Editing a minibinder against a Leptospira heptosyltransferase domain protein

The target is a heptosyltransferase domain protein from Leptospira, possibly just one domain of the full protein.

Target sequence: MNEKILLIQTAFLGDLILTTSFFREVKKKYRNSHLTVVVNKGTESVLEANPYIDGLIPLDKKEFKKSLWKFFSFLWNLRKERYTLCILPHFSFRSTLIGFASGAKVRIGYESAGFSFLLTKKVPRPTRGMHEVEKTFFFVIRQRGIF

The site is largely helical, with exposed aromatic and aliphatic side chains, several lysines and arginines, and adjoining loops rich in phenylalanine. The binder has 84 residues and four helices.

Starting binder sequence: DEEMLAKMVSKMGPKEAAIAMLIYMIAMLTMKILKEGKKAMGIDDDDDDDDLSDEEEDALFKEAENSKSMKKLMKSLRKLAKLQ

Co-folded model of the target and the binder:
Amino acid sequence: MNEKILLIQTAFLGDLILTTSFFREVKKKYRNSHLTVVVNKGTESVLEANPYIDGLIPLDKKEFKKSLWKFFSFLWNLRKERYTLCILPHFSFRSTLIGFASGAKVRIGYESAGFSFLLTKKVPRPTRGMHEVEKTFFFVIRQRGIF
Amino acid sequence: DEEMLAKMVSKMGPKEAAIAMLIYMIAMLTMKILKEGKKAMGIDDDDDDDDLSDEEEDALFKEAENSKSMKKLMKSLRKLAKLQ
Repeated sequence: MNEKILLIQTAFLGDLILTTSFFREVKKKYRNSHLTVVVNKGTESVLEANPYIDGLIPLDKKEFKKSLWKFFSFLWNLRKERYTLCILPHFSFRSTLIGFASGAKVRIGYESAGFSFLLTKKVPRPTRGMHEVEKTFFFVIRQRGIF
Repeated sequence: DEEMLAKMVSKMGPKEAAIAMLIYMIAMLTMKILKEGKKAMGIDDDDDDDDLSDEEEDALFKEAENSKSMKKLMKSLRKLAKLQ
């Protein structure tokens, strides 16, 4: 299956770094996929050298707050890419809305996320701590076989 | 903004246009709610560098998503999303 994957991780820098091993696991699951990652503008450099990322898109929250036209234009540019799968490891309502607007028919995220009714597959978020990546999104979806 | 959105939407099929308009209306309402919540917390809504954390925005959004207006828009969007 040649998935065109949109992954939206608009986390703060520390959580973004912790997500890097998750990209490898995505490419293991979908070996011939194209993986595009959306990150907060200003955090792109963390991922620029990652060999598992095929595309990197900065999200400029400040610009979108000033102009809904630019926000909407950004959404439509994503929709034109025809993503088949959207992975939403961040809880924010913004990430969920962007994932839905992308047009991907399979959208996986947390049941506690804002706009979670727009997800096609929901995962619970564990409340117990260990490494955030292992205990939160990646670990949960792998253990439950949703991926 | 609305005139430019109308031009963009005119290039879409009817179903995609309806989804686009609902997303726009939800985004407008969400931004209004977040601005009102920031003001109630004493945060200047004109300062680009004084924005809420994602956790703070989501808390305000969870309060607002239960509003009658937001529920109506979300219900319409959910119905259209099944046709996608």

At the outset, binder helices 1 and 2 lie against target Leu68, Trp69, Phe72 and Trp76, while helix 4 covers target Phe100, Phe115 and Phe117. Helix 3 and the acidic loop before it face target Lys61, Lys65 and Arg94. All structures here, and the effects of all edits, come from computation rather than measurement.

Trial 1. Isoleucine 26 to arginine is paired with leucine 77 to isoleucine. Binder Ile26 rests on target Phe115, and binder Leu77 on target Phe100 and Leu118. Predicted affinity is about the same, so the starting design remains the running best. Neither new residue holds a steady contact, but the binder shifts and finds others, including its Met21 against target Phe71, which may offset the losses.

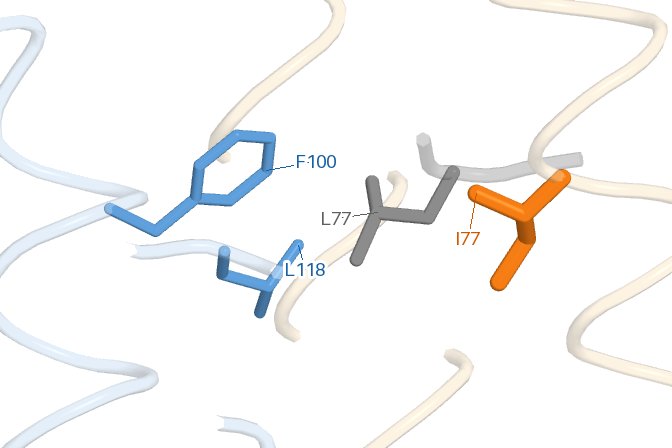
Leucine 77 to isoleucine, with the old side chain in gray, the new one in orange, and target Phe100 and Leu118 in blue. These views use one predicted model apiece and draw its polar contacts as dashes; a bond that most other predictions lack is treated as absent in the text.

Trial 2. Glutamine 84 to asparagine shortens the binder's last residue, which hydrogen-bonds to target Arg79. Predicted affinity hardly moves, and the edit is dropped. The shorter amide has no steady partner, suggesting that this terminal hydrogen bond is worth little.

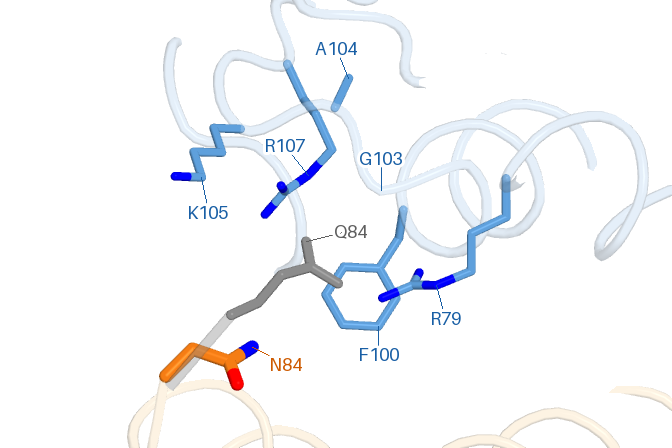
Glutamine 84 to asparagine, with nearby target residues including Arg79 and Phe100.

Trial 3. Isoleucine 23 to lysine puts a charge in helix 2 where the binder touches target Phe72, Leu97 and Ala101. With predicted affinity essentially unchanged, the running best stands. The lysine lies along target Phe72, Leu75, Arg79 and Ala101, where its methylene groups probably substitute for the isoleucine.

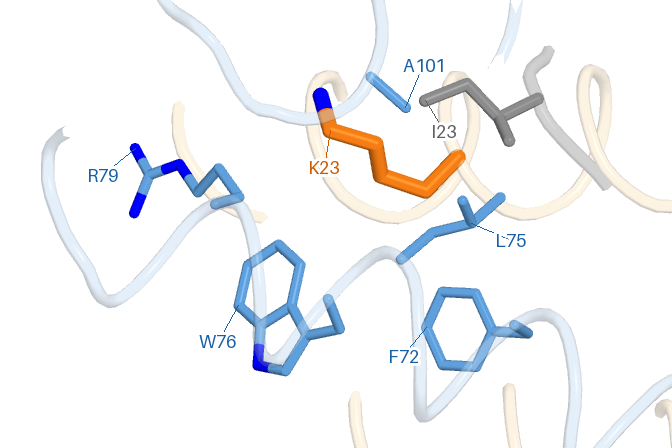
Isoleucine 23 to lysine among target Phe72, Leu75, Trp76, Arg79 and Ala101, with the old binder laid onto the new pose.

Trial 4. Methionine 8 to arginine changes a helix 1 residue nestled among target Trp69, Phe72 and Trp76. Predicted affinity is lower, and the edit is discarded. The variant cannot be placed reliably, so its contacts are unknown. Plausibly, this aromatic cluster prefers a flexible nonpolar chain to a charged group that must shed water.

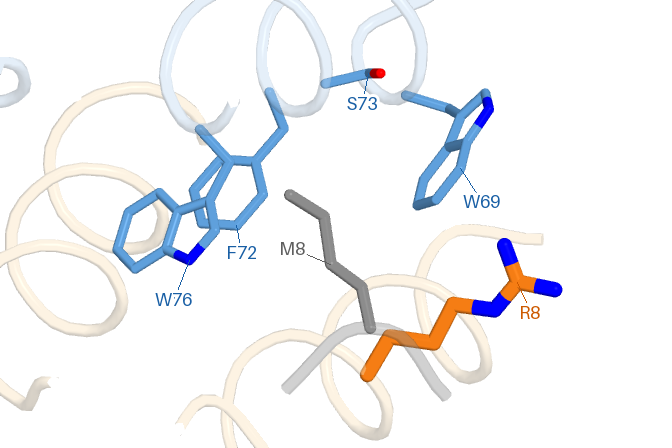
Methionine 8 to arginine near target Trp69, Phe72 and Trp76, with the variant laid onto the earlier pose.

Trial 5. Aspartate 1 to asparagine comes with glutamate 65 to isoleucine. The binder's first residue leans on target Trp69, and its Glu65, in helix 3, grazes target Phe115. The pair gives lower predicted affinity and is not kept. Neither replacement holds a contact, and the binder moves, taking its Ile23 and Tyr24 off target Phe72. That lost packing may be the cost, though neither edit can be singled out.

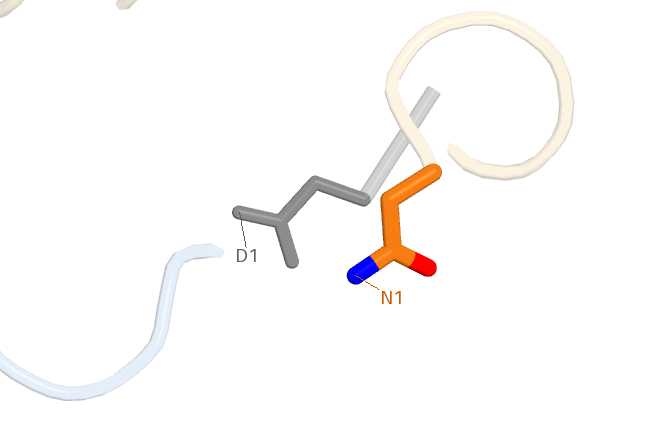
Aspartate 1 to asparagine, with the old binder laid onto the new pose and no target residue near enough to draw.

Trial 6. Aspartate 51 to glutamate lengthens a loop residue that forms a salt bridge with target Lys65. Predicted affinity stays level, and the aspartate is retained. The glutamate keeps the bridge and also touches target Lys62, so either acid seems to serve.

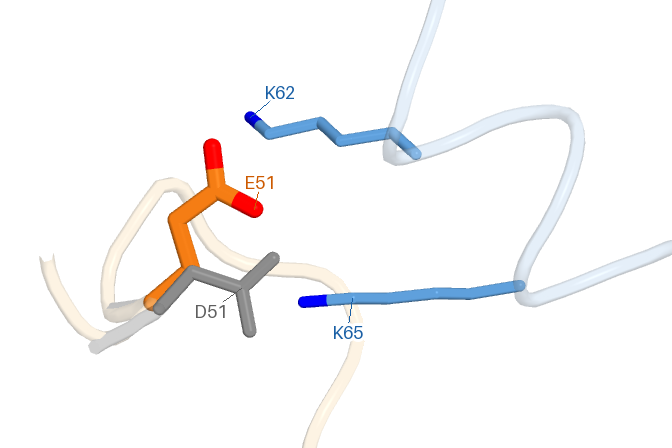
Aspartate 51 to glutamate beside target Lys62 and Lys65.

Trial 7. Methionine 31 to isoleucine alters a helix 2 residue lying against target Lys65 and Leu68. Predicted affinity comes out lower, leaving the running best in place. The isoleucine meets target Phe93 instead, in a shifted pose that again separates binder Ile23 and Tyr24 from target Phe72. A shorter, beta-branched side chain may fit the original arrangement poorly.

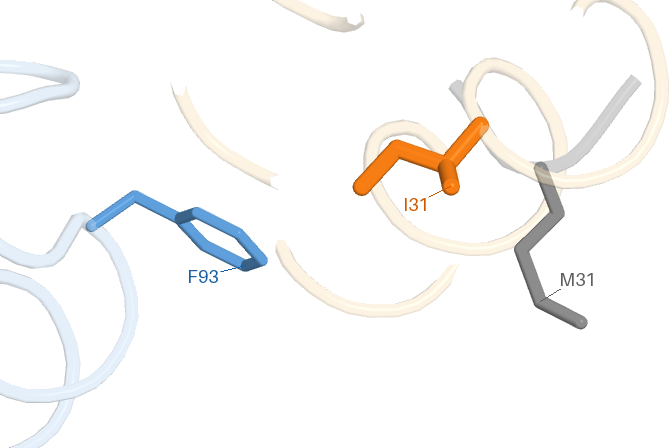
Methionine 31 to isoleucine beside target Phe93, with the old binder laid onto the new pose.

Trial 8. Tyrosine 24 to phenylalanine removes the hydroxyl from a helix 2 ring that sits on target Leu68 and Phe72. Predicted affinity is much higher, and this becomes the running best. The ring keeps both partners, while binder Ile19 gains target Trp76 and Arg79, binder Ile26 gains target Phe100, and binder Thr30 leaves target Phe93. The hydroxyl is probably costly to bury here, and its removal may let the helix settle more snugly.

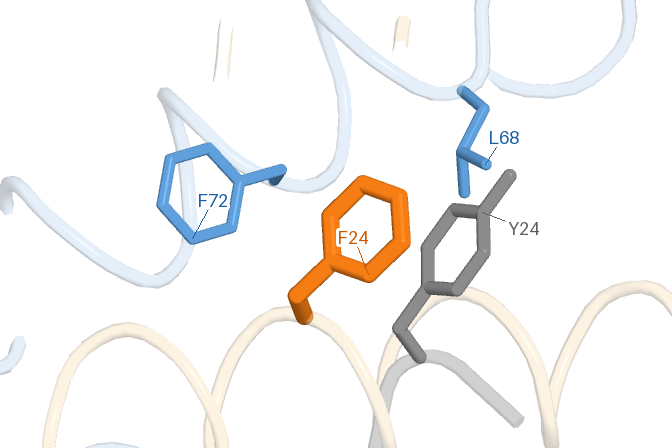
Tyrosine 24 to phenylalanine against target Leu68 and Phe72.

Trial 9. Leucine 5 to methionine, in helix 1, is combined with methionine 74 to threonine, in helix 4. The old residues touch target Phe72 and Phe115, respectively. There is no appreciable change in predicted affinity, and neither edit is carried forward. Binder Met5 still reaches target Phe72, and the threonine moves to target Phe117, apparently an even trade.

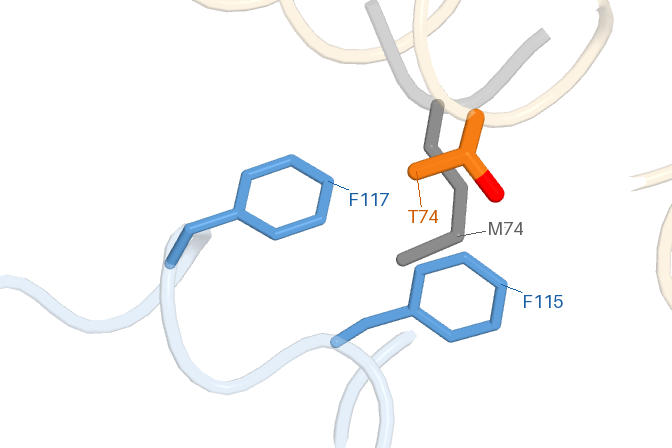
Methionine 74 to threonine near target Phe115 and Phe117.

Trial 10. Glutamate 16 to arginine and isoleucine 23 to methionine both fall in helix 2. The glutamate touches target Trp76, and the isoleucine target Phe72, Leu75, Trp76 and Arg79. Predicted affinity is similar, so the running best holds. The arginine only brushes the tryptophan, while the methionine keeps the isoleucine's partners and adds target Ala101. As with lysine earlier, position 23 seems to accept varied shapes that supply enough hydrocarbon.

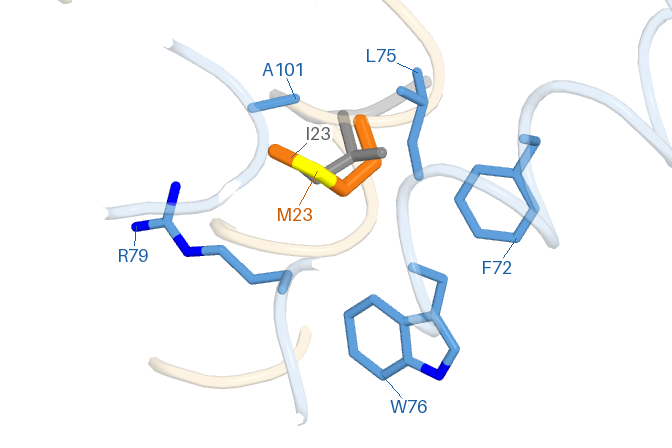
Isoleucine 23 to methionine among target Phe72, Leu75, Trp76, Arg79 and Ala101.

Trial 11. Leucine 77 to phenylalanine enlarges a helix 4 residue now set against target Phe115, Phe117 and Leu118. The result is lower predicted affinity, and the leucine stays. The ring contacts target Leu97, Phe117 and Leu118, but binder Ile19 loses target Trp76 and binder Ile33 loses target Phe93. The added bulk may disturb the seating of helix 2.

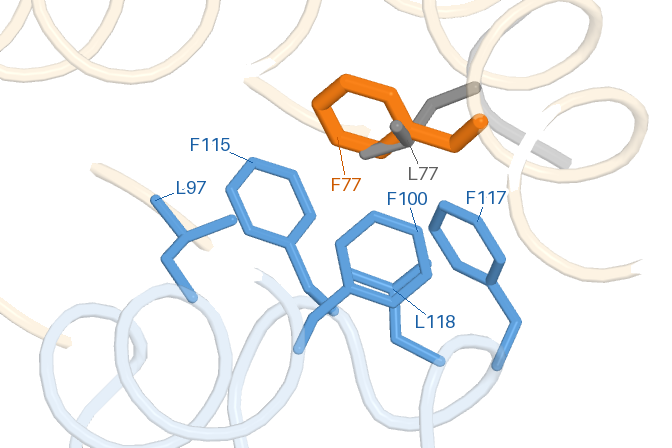
Leucine 77 to phenylalanine with target Leu97, Phe100, Phe115, Phe117 and Leu118.

Trial 12. Isoleucine 33 to threonine places a smaller, more polar residue where helix 2 meets target Phe93 and Phe115. Predicted affinity is much lower, and the edit is rejected. The threonine holds neither ring, and binder Ile19 slips off target Trp76 and Arg79. A new salt bridge from binder Glu16 to target Arg79 apparently cannot replace the nonpolar packing.

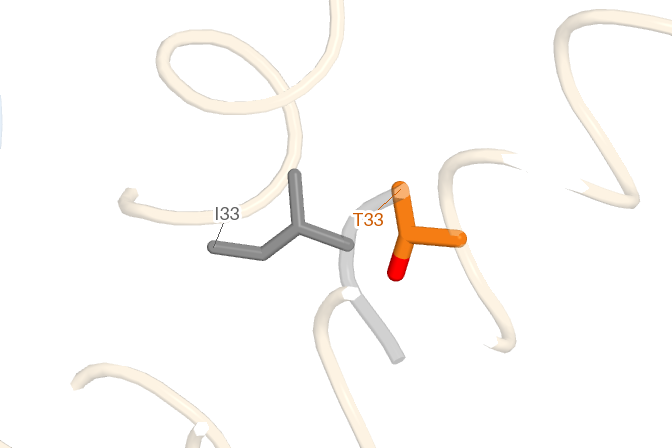
Isoleucine 33 to threonine, with the old binder laid onto the new pose and no target residue within drawing range.

Trial 13. Leucine 5 to isoleucine accompanies methionine 31 to glutamate. In the running best, the leucine touches target Phe72 and the methionine target Lys65. Predicted affinity is higher, and both edits join the running best. The isoleucine spans target Trp69 and Phe72, and binder Asp1 gains a hydrogen bond to the backbone of target Trp69. The glutamate only skims target Lys65 and Leu68, without a salt bridge. Better helix 1 packing or general attraction to the basic surface could contribute, but the two edits cannot be separated.

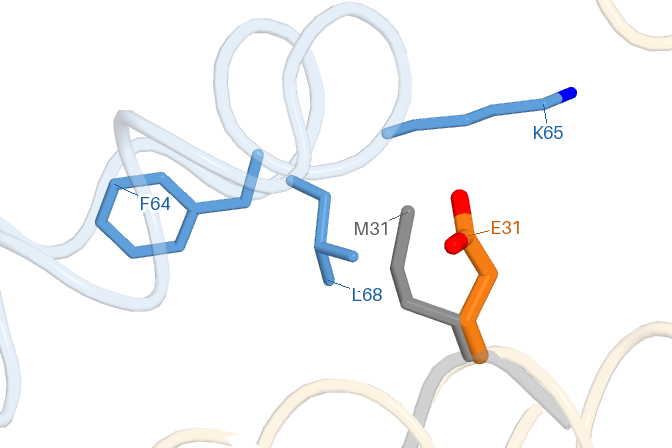
Methionine 31 to glutamate near target Phe64, Lys65 and Leu68.

Trial 14. Alanine 81 to glutamine extends a helix 4 residue whose methyl group touches target Phe100. This lowers predicted affinity and is not adopted. The glutamine reaches target Phe100 and Leu118, while binder Leu22 loses that phenylalanine and binder Asp1 loses its hydrogen bond to target Trp69. A larger, polar side chain may be ill suited to this greasy patch.

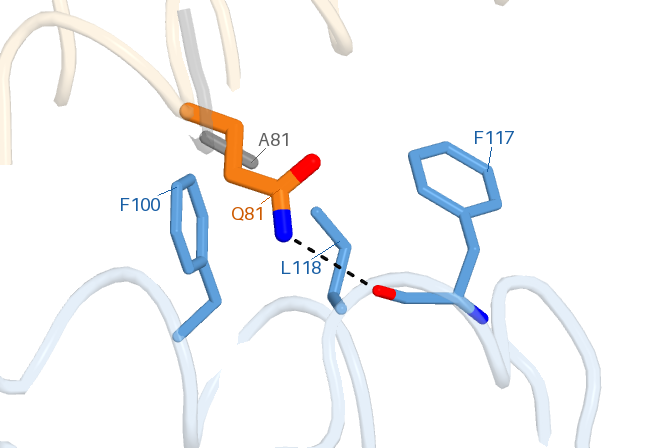
Alanine 81 to glutamine beside target Phe100, Phe117 and Leu118.

Trial 15. Leucine 52 to tyrosine changes a loop residue whose backbone hydrogen-bonds to target Lys61. Predicted affinity is far lower, so the running best is retained. The tyrosine lacks that bond and makes only glancing contact with target Phe12. Binder Asp1 and Glu16 also leave target Trp69 and Trp76, although binder Glu31 gains a salt bridge to target Arg94. The ring may rearrange the loop, with effects across the interface.

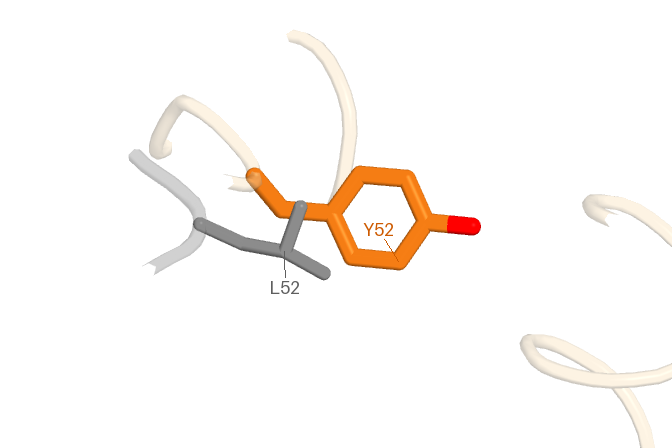
Leucine 52 to tyrosine, with the old binder laid onto the new pose and no target residue close enough to show.

Trial 16. Methionine 28 to lysine is made alongside aspartate 50 to isoleucine. The methionine, in helix 2, lies on target Leu68, while the loop aspartate has no steady partner. Together they give much lower predicted affinity and are set aside. The lysine still touches that leucine and the isoleucine stays free, so local contacts explain little. Elsewhere, binder Glu55 and Glu57 lose packing against target Phe91 and Lys61. Both edits make the binder less negative near a basic surface, which may matter.

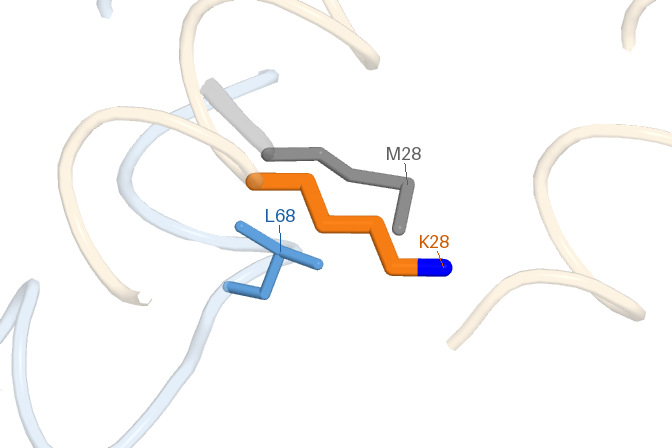
Methionine 28 to lysine against target Leu68.

The best design overall is that of trial 13, carrying tyrosine 24 to phenylalanine, leucine 5 to isoleucine and methionine 31 to glutamate. Its predicted affinity is much higher than the starting design's, and its interface is modelled with confidence.

Final binder sequence: DEEMIAKMVSKMGPKEAAIAMLIFMIAMLTEKILKEGKKAMGIDDDDDDDDLSDEEEDALFKEAENSKSMKKLMKSLRKLAKLQ

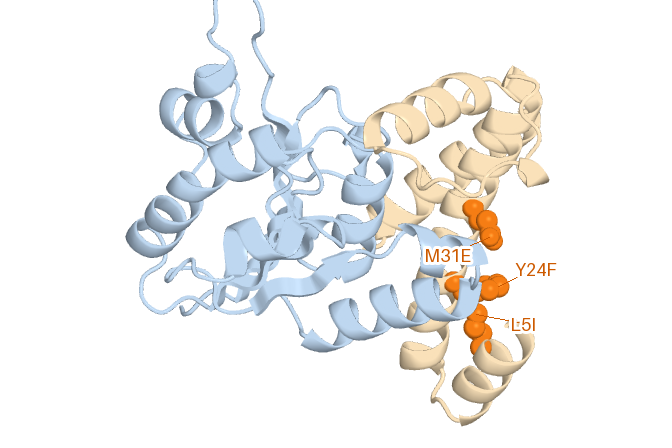
The whole final complex, with the target in pale blue, the binder in pale orange and the side chains that differ from the start as orange spheres.

The predictions favor a binder with a long nonpolar face beside an acidic patch. Binder Phe24, the one gain traced to a single edit, suits target Leu68 and Phe72 better than tyrosine does. Nonpolar side chains are also favored at binder position 8, among target Trp69, Phe72 and Trp76, and at position 33, against target Phe93 and Phe115. Binder Ile5 and Glu31 are favored as a pair. Binder Asp54 and Glu57 supply salt bridges to the target's Lys61 and Arg94 patch, though no trial tests them directly. Binder positions 23, 51 and 84 tolerate the substitutions tried.

On the binder, the predictions argue against arginine at 8, threonine at 33, isoleucine at 31, aromatic rings in place of Leu52 or Leu77, and glutamine in place of the small Ala81. Removing acids also calls for caution, although that evidence comes only from paired edits, and the pair that replaces binder Glu16 is tolerated.